User: A loop glutamate, ringed by antibody side chains, marks the modelled site on the tail fiber assembly protein of Enterobacteriaceae.

The target: MVVNIILWDGEDNGFAKDIDGELIAIPEDIQVGIGWSYDGEKFTSPPEPNKTKEQLIQEANLEKEGRINSANEYMNSKQWPGKAAIGRLKGEELAQYNLWLDYLDALEAVDTSTAPEIDWPQQPE

The starting antibody Fv: VH: QVQLVQSGAEVKKPGASVKVSCKAFGYTFTDDSIHWVRQAPGQGLEWVGWIRTDSGRTRYAQKFQGRVTMTRDTSISTAYMELSRLRSDDTAVYYCARNEYYRRWTLASWGQGTMVTVSS VL: DIQMTQSPSSVSASVGDRVTIACQASQYVYNYLNWYQQRPGKAPQLLIYKIDNLESGVPSRFSGSGSGTDFTLTINSLQPEDFATYYCQQGSDLPLTFGGGTKLEIK

Backbone model:
């Protein structure tokens, strides 16, 4: 395992004897980090840490909140709620507003206990 | 070492069905999911569907809904995709791919592919 | 469905060159953008996940960047073994969708 990375001029001033471990030159075209493995030929990065089921559910809950907030922000940016309240939302815009409200309802109903394999509702076009 | 080994090439006539198998090695089969992706000759990648191997829950691309069935046999760590009412434009290499439960919709390990040829 | 548009469809480059491949999603996919490499006659292989994370065993000359809807794969110091087709894939929503692919030819 790579435990340290140093700059060394390659001069043998007794430095190599004082190292606890193996000293391996890194090719100029390869990035290597602490914690990487070495098999005598190539360096391999460490695997990404696994998240717990609880962590995945928590992330999914945050994503659900984010998708709900984005939907509301979009509808507010179009002034649809206000236009609907005073009877000025008509035609295609009214149809779109209804689709976005159905989408919002579907988002709120999402069960995040299946995280991260959640089949999110489709956003309206 | 993770490995997905698929059944051999198939030649079918239009209107027939094909069932491709995907046997998993090197991990706990029921922890993860299996996706099926196809590639027509000289074309890109097209998602066919997904199966959760512990429950058998599935989702299919709309294009295949009604013609594809994905199943699994947990006793032999094997997933299956059956495509019915074959047409010439179903000619493709069909891949299975493993999606680890903690990696959102990420296809980390792929089978070698199964060529399905549909010719009149 | 989220449409993935990949460009260019092909690129010709010399060993040692820097190559960039663009990928655009038709809607926001957050950081759920993956890249695959497919060598001729072989299955695709996962190269990069979540925009910029290299899969185990992938050389550091590969890198990813971008956010939201616009993403880039970069290959620094191109090597002969990098001759392949590259695909982006969004992992935000089902159905999974792929870019049309970029064929990288060495020369």
């Amino acid at each position: 395992m790579v435990v340290n990375i140093i700059l060394w001029d390659g001069e043998d001033n007794g430095f190599a004897k004082d190292i606890d471990g193996e000293l391996i030159a890194i090719p100029e075209d390869i990035q290597v980090g602490i914690g990487w493995s070495y098999d005598g030929e190539k360096f391999t990065s460490p695997p990404e840490p696994n998240k717990t089921k609880e962590q995945l559910i928590q992330e999914a809950n945050l994503e659900k909140e984010g998708r709900i907030n984005s939907a509301n922000e979009y509808m507010n940016s179009k002034q649809w709620p206000g236009k609907a309240a005073i009877g000025r939302l008509k035609g295609e815009e009214l149809a779109q507003y209804n689709l976005w409200l159905d989408y919002l309802d579907a988002l709120e109903a999402v069960d995040t206990s299946t995280a991260p394999e959640i089949d999110w509702p489709q956003q309206p076009e | 070492q993770v490995q997905l080994v698929q059944s051999g090439a198939e030649v079918k006539k239009p209107g027939a069905s094909v069932k491709v198998s995907c046997k998993a090695f090197g991990y706990t089969f029921t922890d993860d999911s299996i996706h099926w992706v196809r590639q027509a000759p000289g074309q890109g990648l097209e998602w066919v569907g997904w199966i959760r191997t512990d429950s058998g829950r599935t989702r299919y691309a709309q294009k295949f809904q009604g013609r594809v069935t994905m199943t699994r046999d947990t006793s032999i760590s094997t997933a299956y995709m059956e495509l019915s009412r074959l047409r010439s434009d179903d000619t493709a290499v069909y891949y299975c791919a493993r999606n680890e439960y903690y990696r959102r919709w990420t296809l980390a390990s792929w089978g070698q592919g199964t060529m399905v040829t549909v010719s009149s | 469905d989220i449409q993935m548009t990949q460009s260019p469809s092909s690129v010709s480059a010399s060993v040692g060159d820097r190559v960039t491949i663009a990928c655009q999603a038709s809607q926001y996919v957050y950081n759920y953008l993956n890249w695959y490499q497919q060598r001729p006659g072989k299955a695709p292989q996962l190269l990069i996940y979540k925009i910029d994370n290299l899969e185990s065993g992938v050389p550091s000359r590969f890198s990813g960047s971008g956010s939201g809807t616009d993403f880039t794969l970069t290959i620094n110091s191109l090597q002969p073994e990098d001759f392949a087709t590259y695909y982006c894939q969004q992992g935000s929503d089902l159905p999974l969708t792929f870019g049309g692919g970029t064929k990288l030819e060495i020369k």

What holds them together?

Expert: All structures and binding outcomes here are computed, not measured. With each chain numbered sequentially, that glutamate is target E117, held by VH S33, W50, R52 and W105. Nearby, VH R59 pairs with target D119, while VH R104 and VL D93 pair with E63 and R67 on a target helix.

User: Would a candidate with VH R59Y, VH Y102L and VL Y49H bind better or worse than the start?

Expert: Far worse, the prediction says. The replacements remove the charge that pairs with target D119 and the tyrosine hydrogen-bonded to target N50, and change the ring against target E48. No reliable pose emerges to separate their effects.

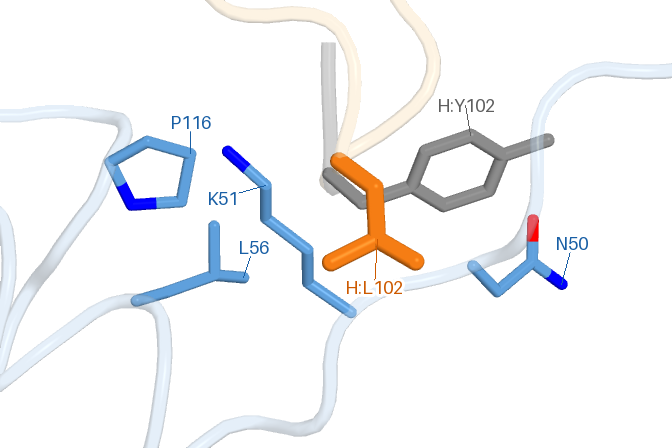
VH Y102L overlaid on the earlier pose, old side chain gray and new orange, with target N50, K51, L56 and P116 in blue. Only one of the repeated predictions is pictured each time, with dashes for its possible hydrogen bonds; the text follows the consensus of the predictions, so the two can differ.

User: I wonder how VH R104H, VL D52S and VL D93N affect recognition.

Expert: Predicted recognition suffers. VL D52 has no lasting contact, but the other replacements give up salt bridges to target E63 and R67. The candidate's placement is too uncertain to show whether anything compensates.

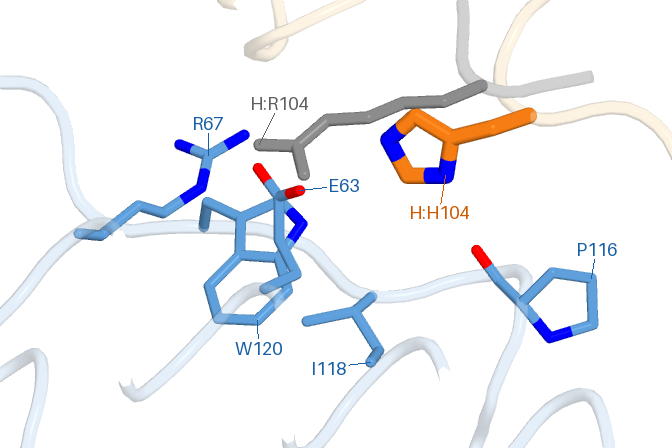
VH R104H with target E63, R67 and P116.

User: Is the candidate with VH N99H, VL Y49H and VL L94H going to bind worse?

Expert: Yes, far worse in the model, with no settled pose. The original residues lie by target E117, E48 and D119, respectively. Histidine may crowd the first and fit the others poorly.

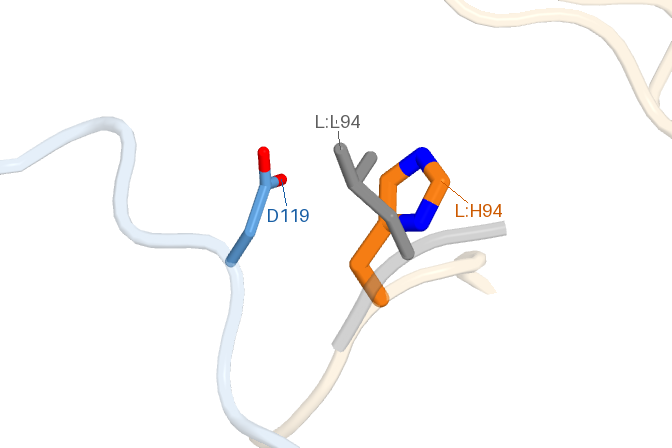
VL L94H with target D119.

User: True or false: VH Y101L, VL Y32F and VL Y49H make a weaker binder.

Expert: True, it is predicted to be weaker, and its position is unclear. In the current lead, VH Y101 grazes target L56, P116 and E117, and VL Y32 grazes target E63. VL Y49H recurs in these losses but is never isolated.

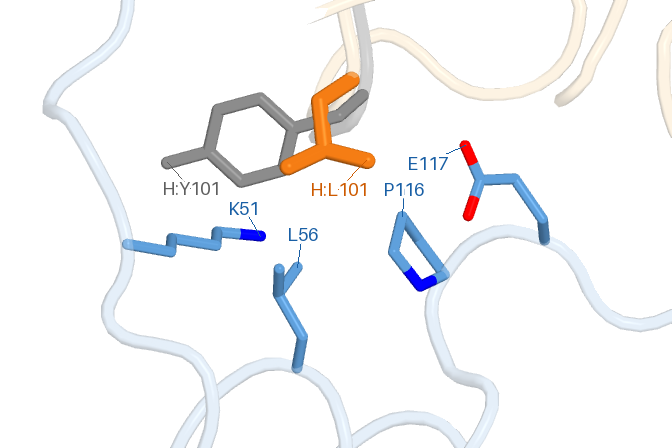
VH Y101L with target L56, P116 and E117.

User: In the model, do VH I34M, T53P and T106L tighten or loosen the complex?

Expert: Neither; predicted binding is about the same. None of these positions holds the target before or after. VH R103 gains a salt bridge to target E48 without evident benefit, so the start remains the current lead.

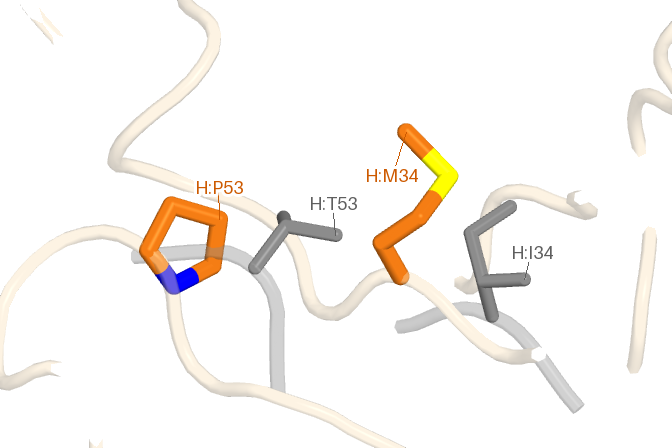
VH I34M and T53P, with no target residue close enough to draw.

User: How would VH Y102N, VL Y49R and VL P95I change engagement?

Expert: They greatly weaken predicted engagement, leaving no dependable pose. Aromatic rings against target N50 and E48 disappear, and losing the rigid proline near target Q122 may reshape the third VL binding loop.

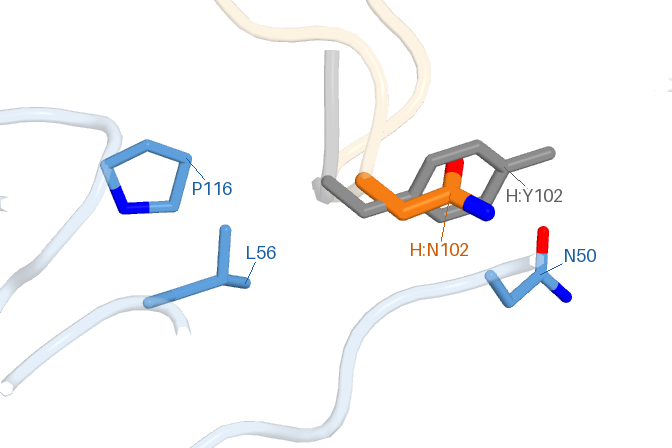
VH Y102N overlaid on the earlier pose, with target N50, L56 and P116.

User: Would VH R104A, VL Y30W and VL D93N bind better or worse than the current lead?

Expert: Better, by prediction, and this becomes the current lead. VH A104 rests against target P116, giving up the bridge to target E63 but removing a positive charge beside target R67. The broader VL W30 covers target G66, R67 and S70. VL N93 trades a salt bridge for hydrogen bonds to the target backbone at W120 and P121; its amide can donate as well as accept them.

The pose shifts, VL Y32 gains a hydrogen bond to target E63, and VL Y49 leaves target E48. VL D93N also appears in an earlier loss, so the credit belongs to the combination.

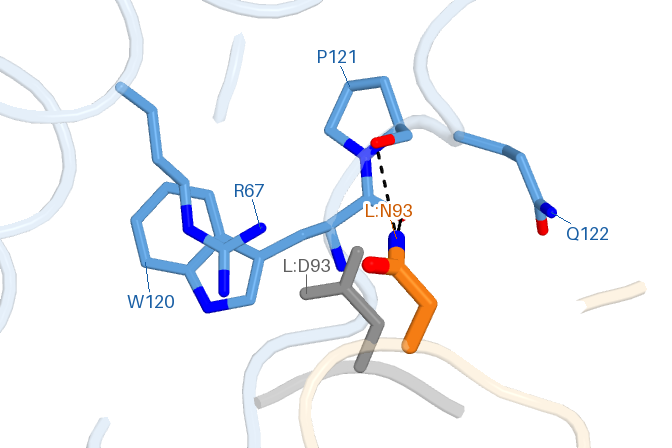
VL D93N with target R67, W120 and P121.

User: What do VH N99H, VH W105M and VL Q27N do to recognition?

Expert: Predicted recognition suffers badly, and no clear pose forms. Methionine lacks the broad ring that lies against target E117 and I118, histidine may crowd that glutamate, and the shorter VL N27 may not reach target Q123.

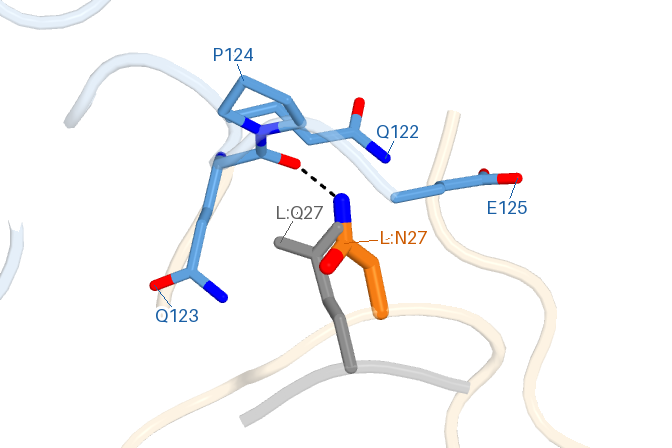
VL Q27N with target Q122, Q123 and P124.

User: Is the candidate with VH R59K, Y101A and W105F going to bind worse?

Expert: Yes, much worse, as modelled. Lysine keeps the charge facing target D119 but changes its geometry, while the other replacements shrink the surface against target L56, E117 and I118. Without a trustworthy pose, these remain possible causes.

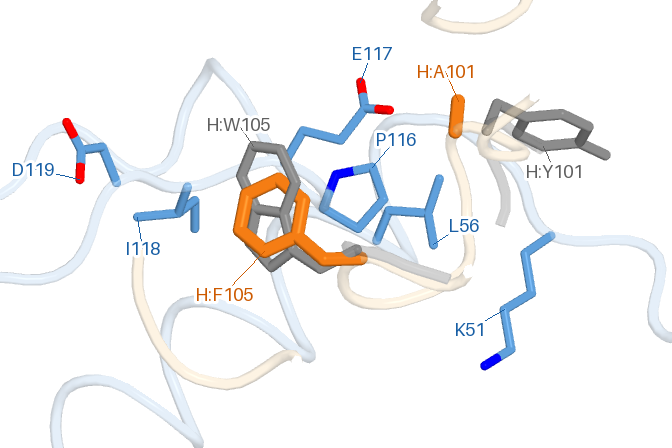
VH Y101A and W105F overlaid on the earlier pose, with target L56, P116, E117 and I118.

User: True or false: VH A104L, VL Q27Y and VL N93S weaken binding.

Expert: True, expected binding is far weaker, with the placement unresolved. Leucine and tyrosine may be too bulky beside target P116 and Q123, and serine too short to reach the target backbone at W120 and P121.

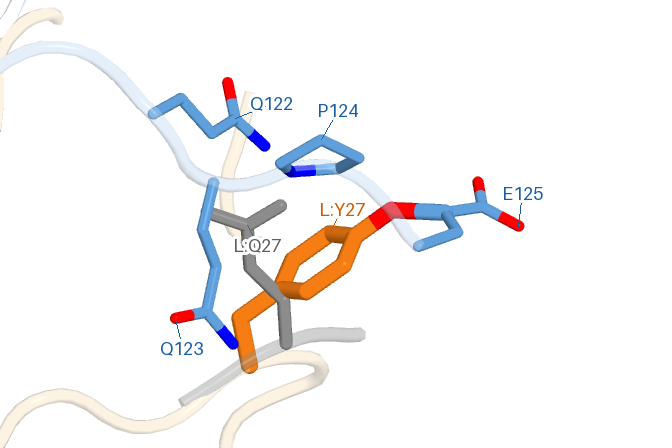
VL Q27Y with target Q122, Q123 and P124.

User: Do VH W50N, VL W30D and VL N93H tighten or loosen the complex?

Expert: They loosen the modelled complex. VL D30 lets go of the target helix, and VL H93 exchanges backbone hydrogen bonds for contact with target Q122. VH N50 hydrogen-bonds to target E117, but the pose shifts and VH R59 loses its bridge to target D119. The new polar contacts apparently cannot repay those losses.

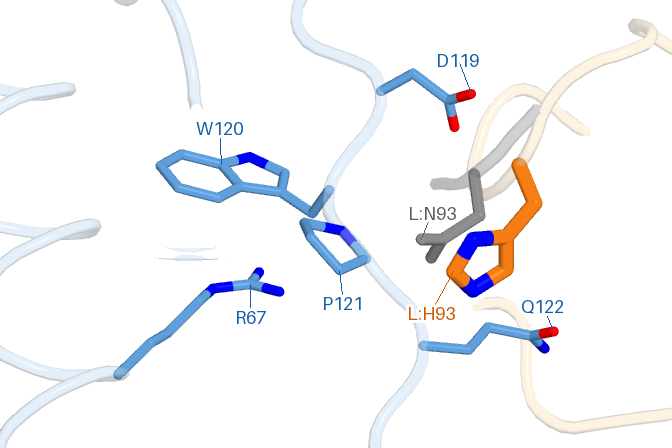
VL N93H with target W120, P121 and Q122.

User: How would VH W105N, VL Y32N and VL N93I change engagement?

Expert: Predicted engagement falls sharply, with no convincing pose. The rings against target E117, I118 and E63 are gone, and isoleucine's side chain cannot hydrogen-bond to the target backbone.

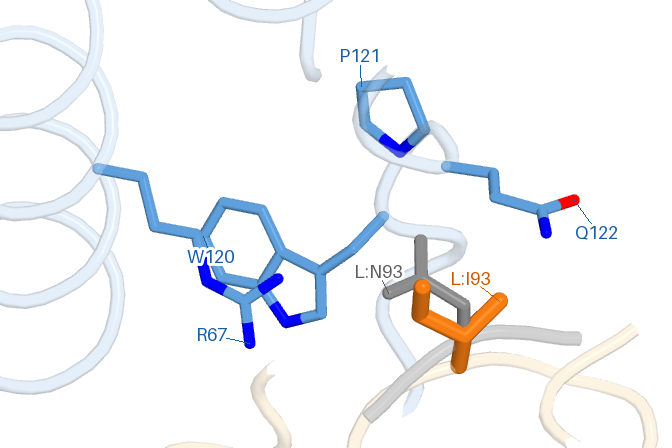
VL N93I with target R67, W120 and P121.

User: Would VH N99G, VH A108D and VL V29L bind better or worse?

Expert: Better in the prediction, making this the current lead. Their own contacts do not explain it: VH position 99 still only brushes target E117, and the others have no persistent contact. However, VH Y101 now meets target P116 and hydrogen-bonds to target K53 and the A115 backbone, while VH Y102 leaves target E48. The replacements may let the third VH binding loop settle differently.

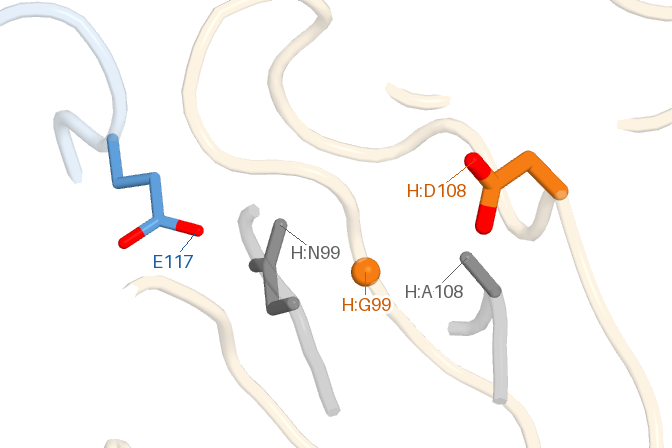
VH N99G and A108D with target E117.

User: I wonder what VH G99H, VH A104N and VL W30Q mean for recognition.

Expert: It suffers greatly in the model, which finds no firm placement. Larger side chains may crowd target P116 and E117, and glutamine lacks tryptophan's flat face for target R67 and S70.

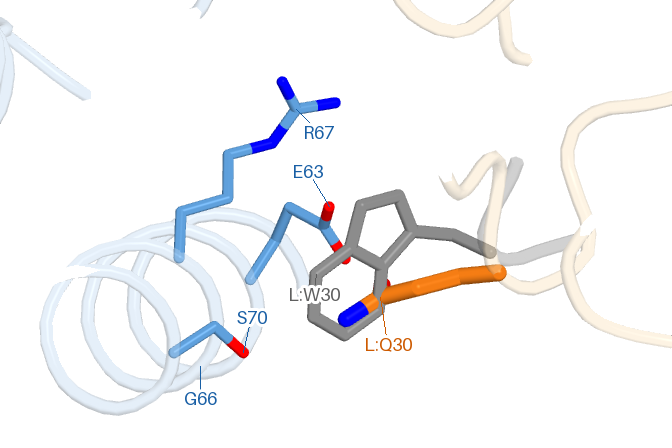
VL W30Q with target G66, R67 and S70.

User: Is the candidate with VL W30L, Y32R and S92T going to bind worse?

Expert: Yes, far worse by prediction, and in a different pose. VL L30 keeps target S70 but loses R67. VL R32 forms a salt bridge with target E63, yet sits near target R67, which probably repels it. VL T92 keeps only its backbone hydrogen bond to that arginine, while touching target Q123.

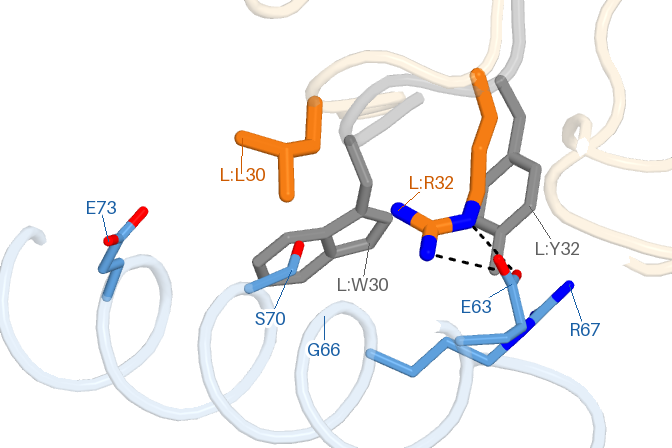
VL W30L and Y32R, the old binder overlaid on the new pose, with target E63, R67 and S70.

User: True or false: VH S55N, VH A104R and VL N93D weaken binding.

Expert: True, predicted binding is far weaker. VH position 55 has no regular contact either way, and the two reversions restore salt bridges to target E63 and R67. But VH R104 and VL K50 again sit near like charges, target R67 and K51. The bonds to the target backbone at W120 and P121 vanish, and VL W30 loses target S70. These costs seem to outweigh the bridges.

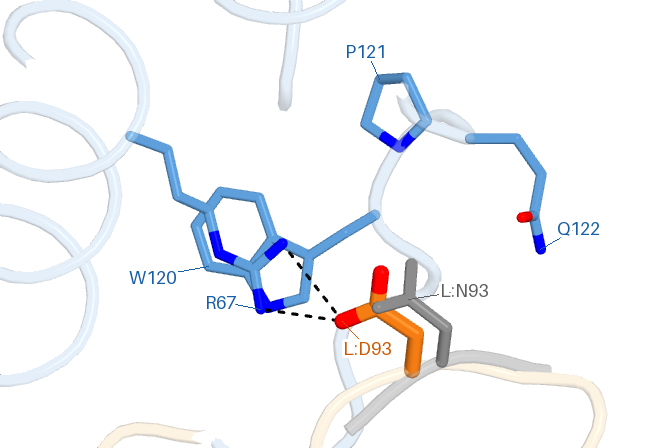
VL N93D with target R67, W120 and P121.

User: Which design comes out best?

Expert: The one carrying VH N99G, R104A and A108D with VL V29L, Y30W and D93N. It is predicted to bind far better than the start, with moderate confidence in its interface.

Its sequence: VH: QVQLVQSGAEVKKPGASVKVSCKAFGYTFTDDSIHWVRQAPGQGLEWVGWIRTDSGRTRYAQKFQGRVTMTRDTSISTAYMELSRLRSDDTAVYYCARGEYYRAWTLDSWGQGTMVTVSS VL: DIQMTQSPSSVSASVGDRVTIACQASQYLWNYLNWYQQRPGKAPQLLIYKIDNLESGVPSRFSGSGSGTDFTLTINSLQPEDFATYYCQQGSNLPLTFGGGTKLEIK

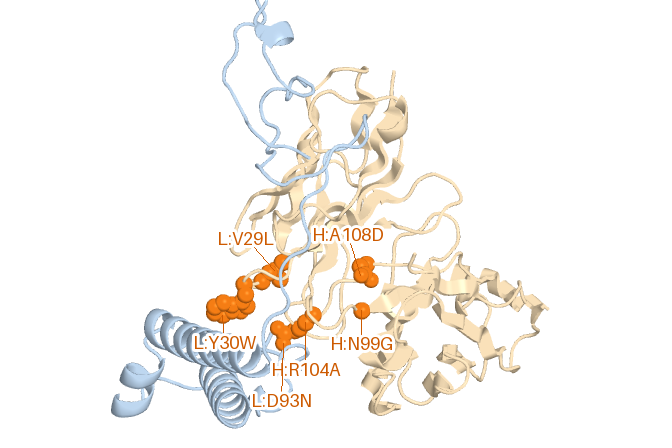
The final complex, target pale blue and binder pale orange, with side chains that differ from the start as orange spheres.

User: What does this target want from a binder?

Expert: The replacements come in groups, so individual preferences are inferences. Along the target loop, the predictions favor VH S33, W50, R52 and W105 around E117, and VH R59 and VL L94 at D119. They favor small residues at VH 99 and 104, with tyrosines at VH 101 and 102.

Against the target helix, they favor a broad ring at VL 30, tyrosine at VL 32 for target E63, and neutral hydrogen-bonding side chains at VL 92 and 93 for target R67 and the nearby loop backbone. They disfavor stripping out interface aromatics, crowding target P116 and E117, and reaching for target E63 with an arginine that also lands beside target R67.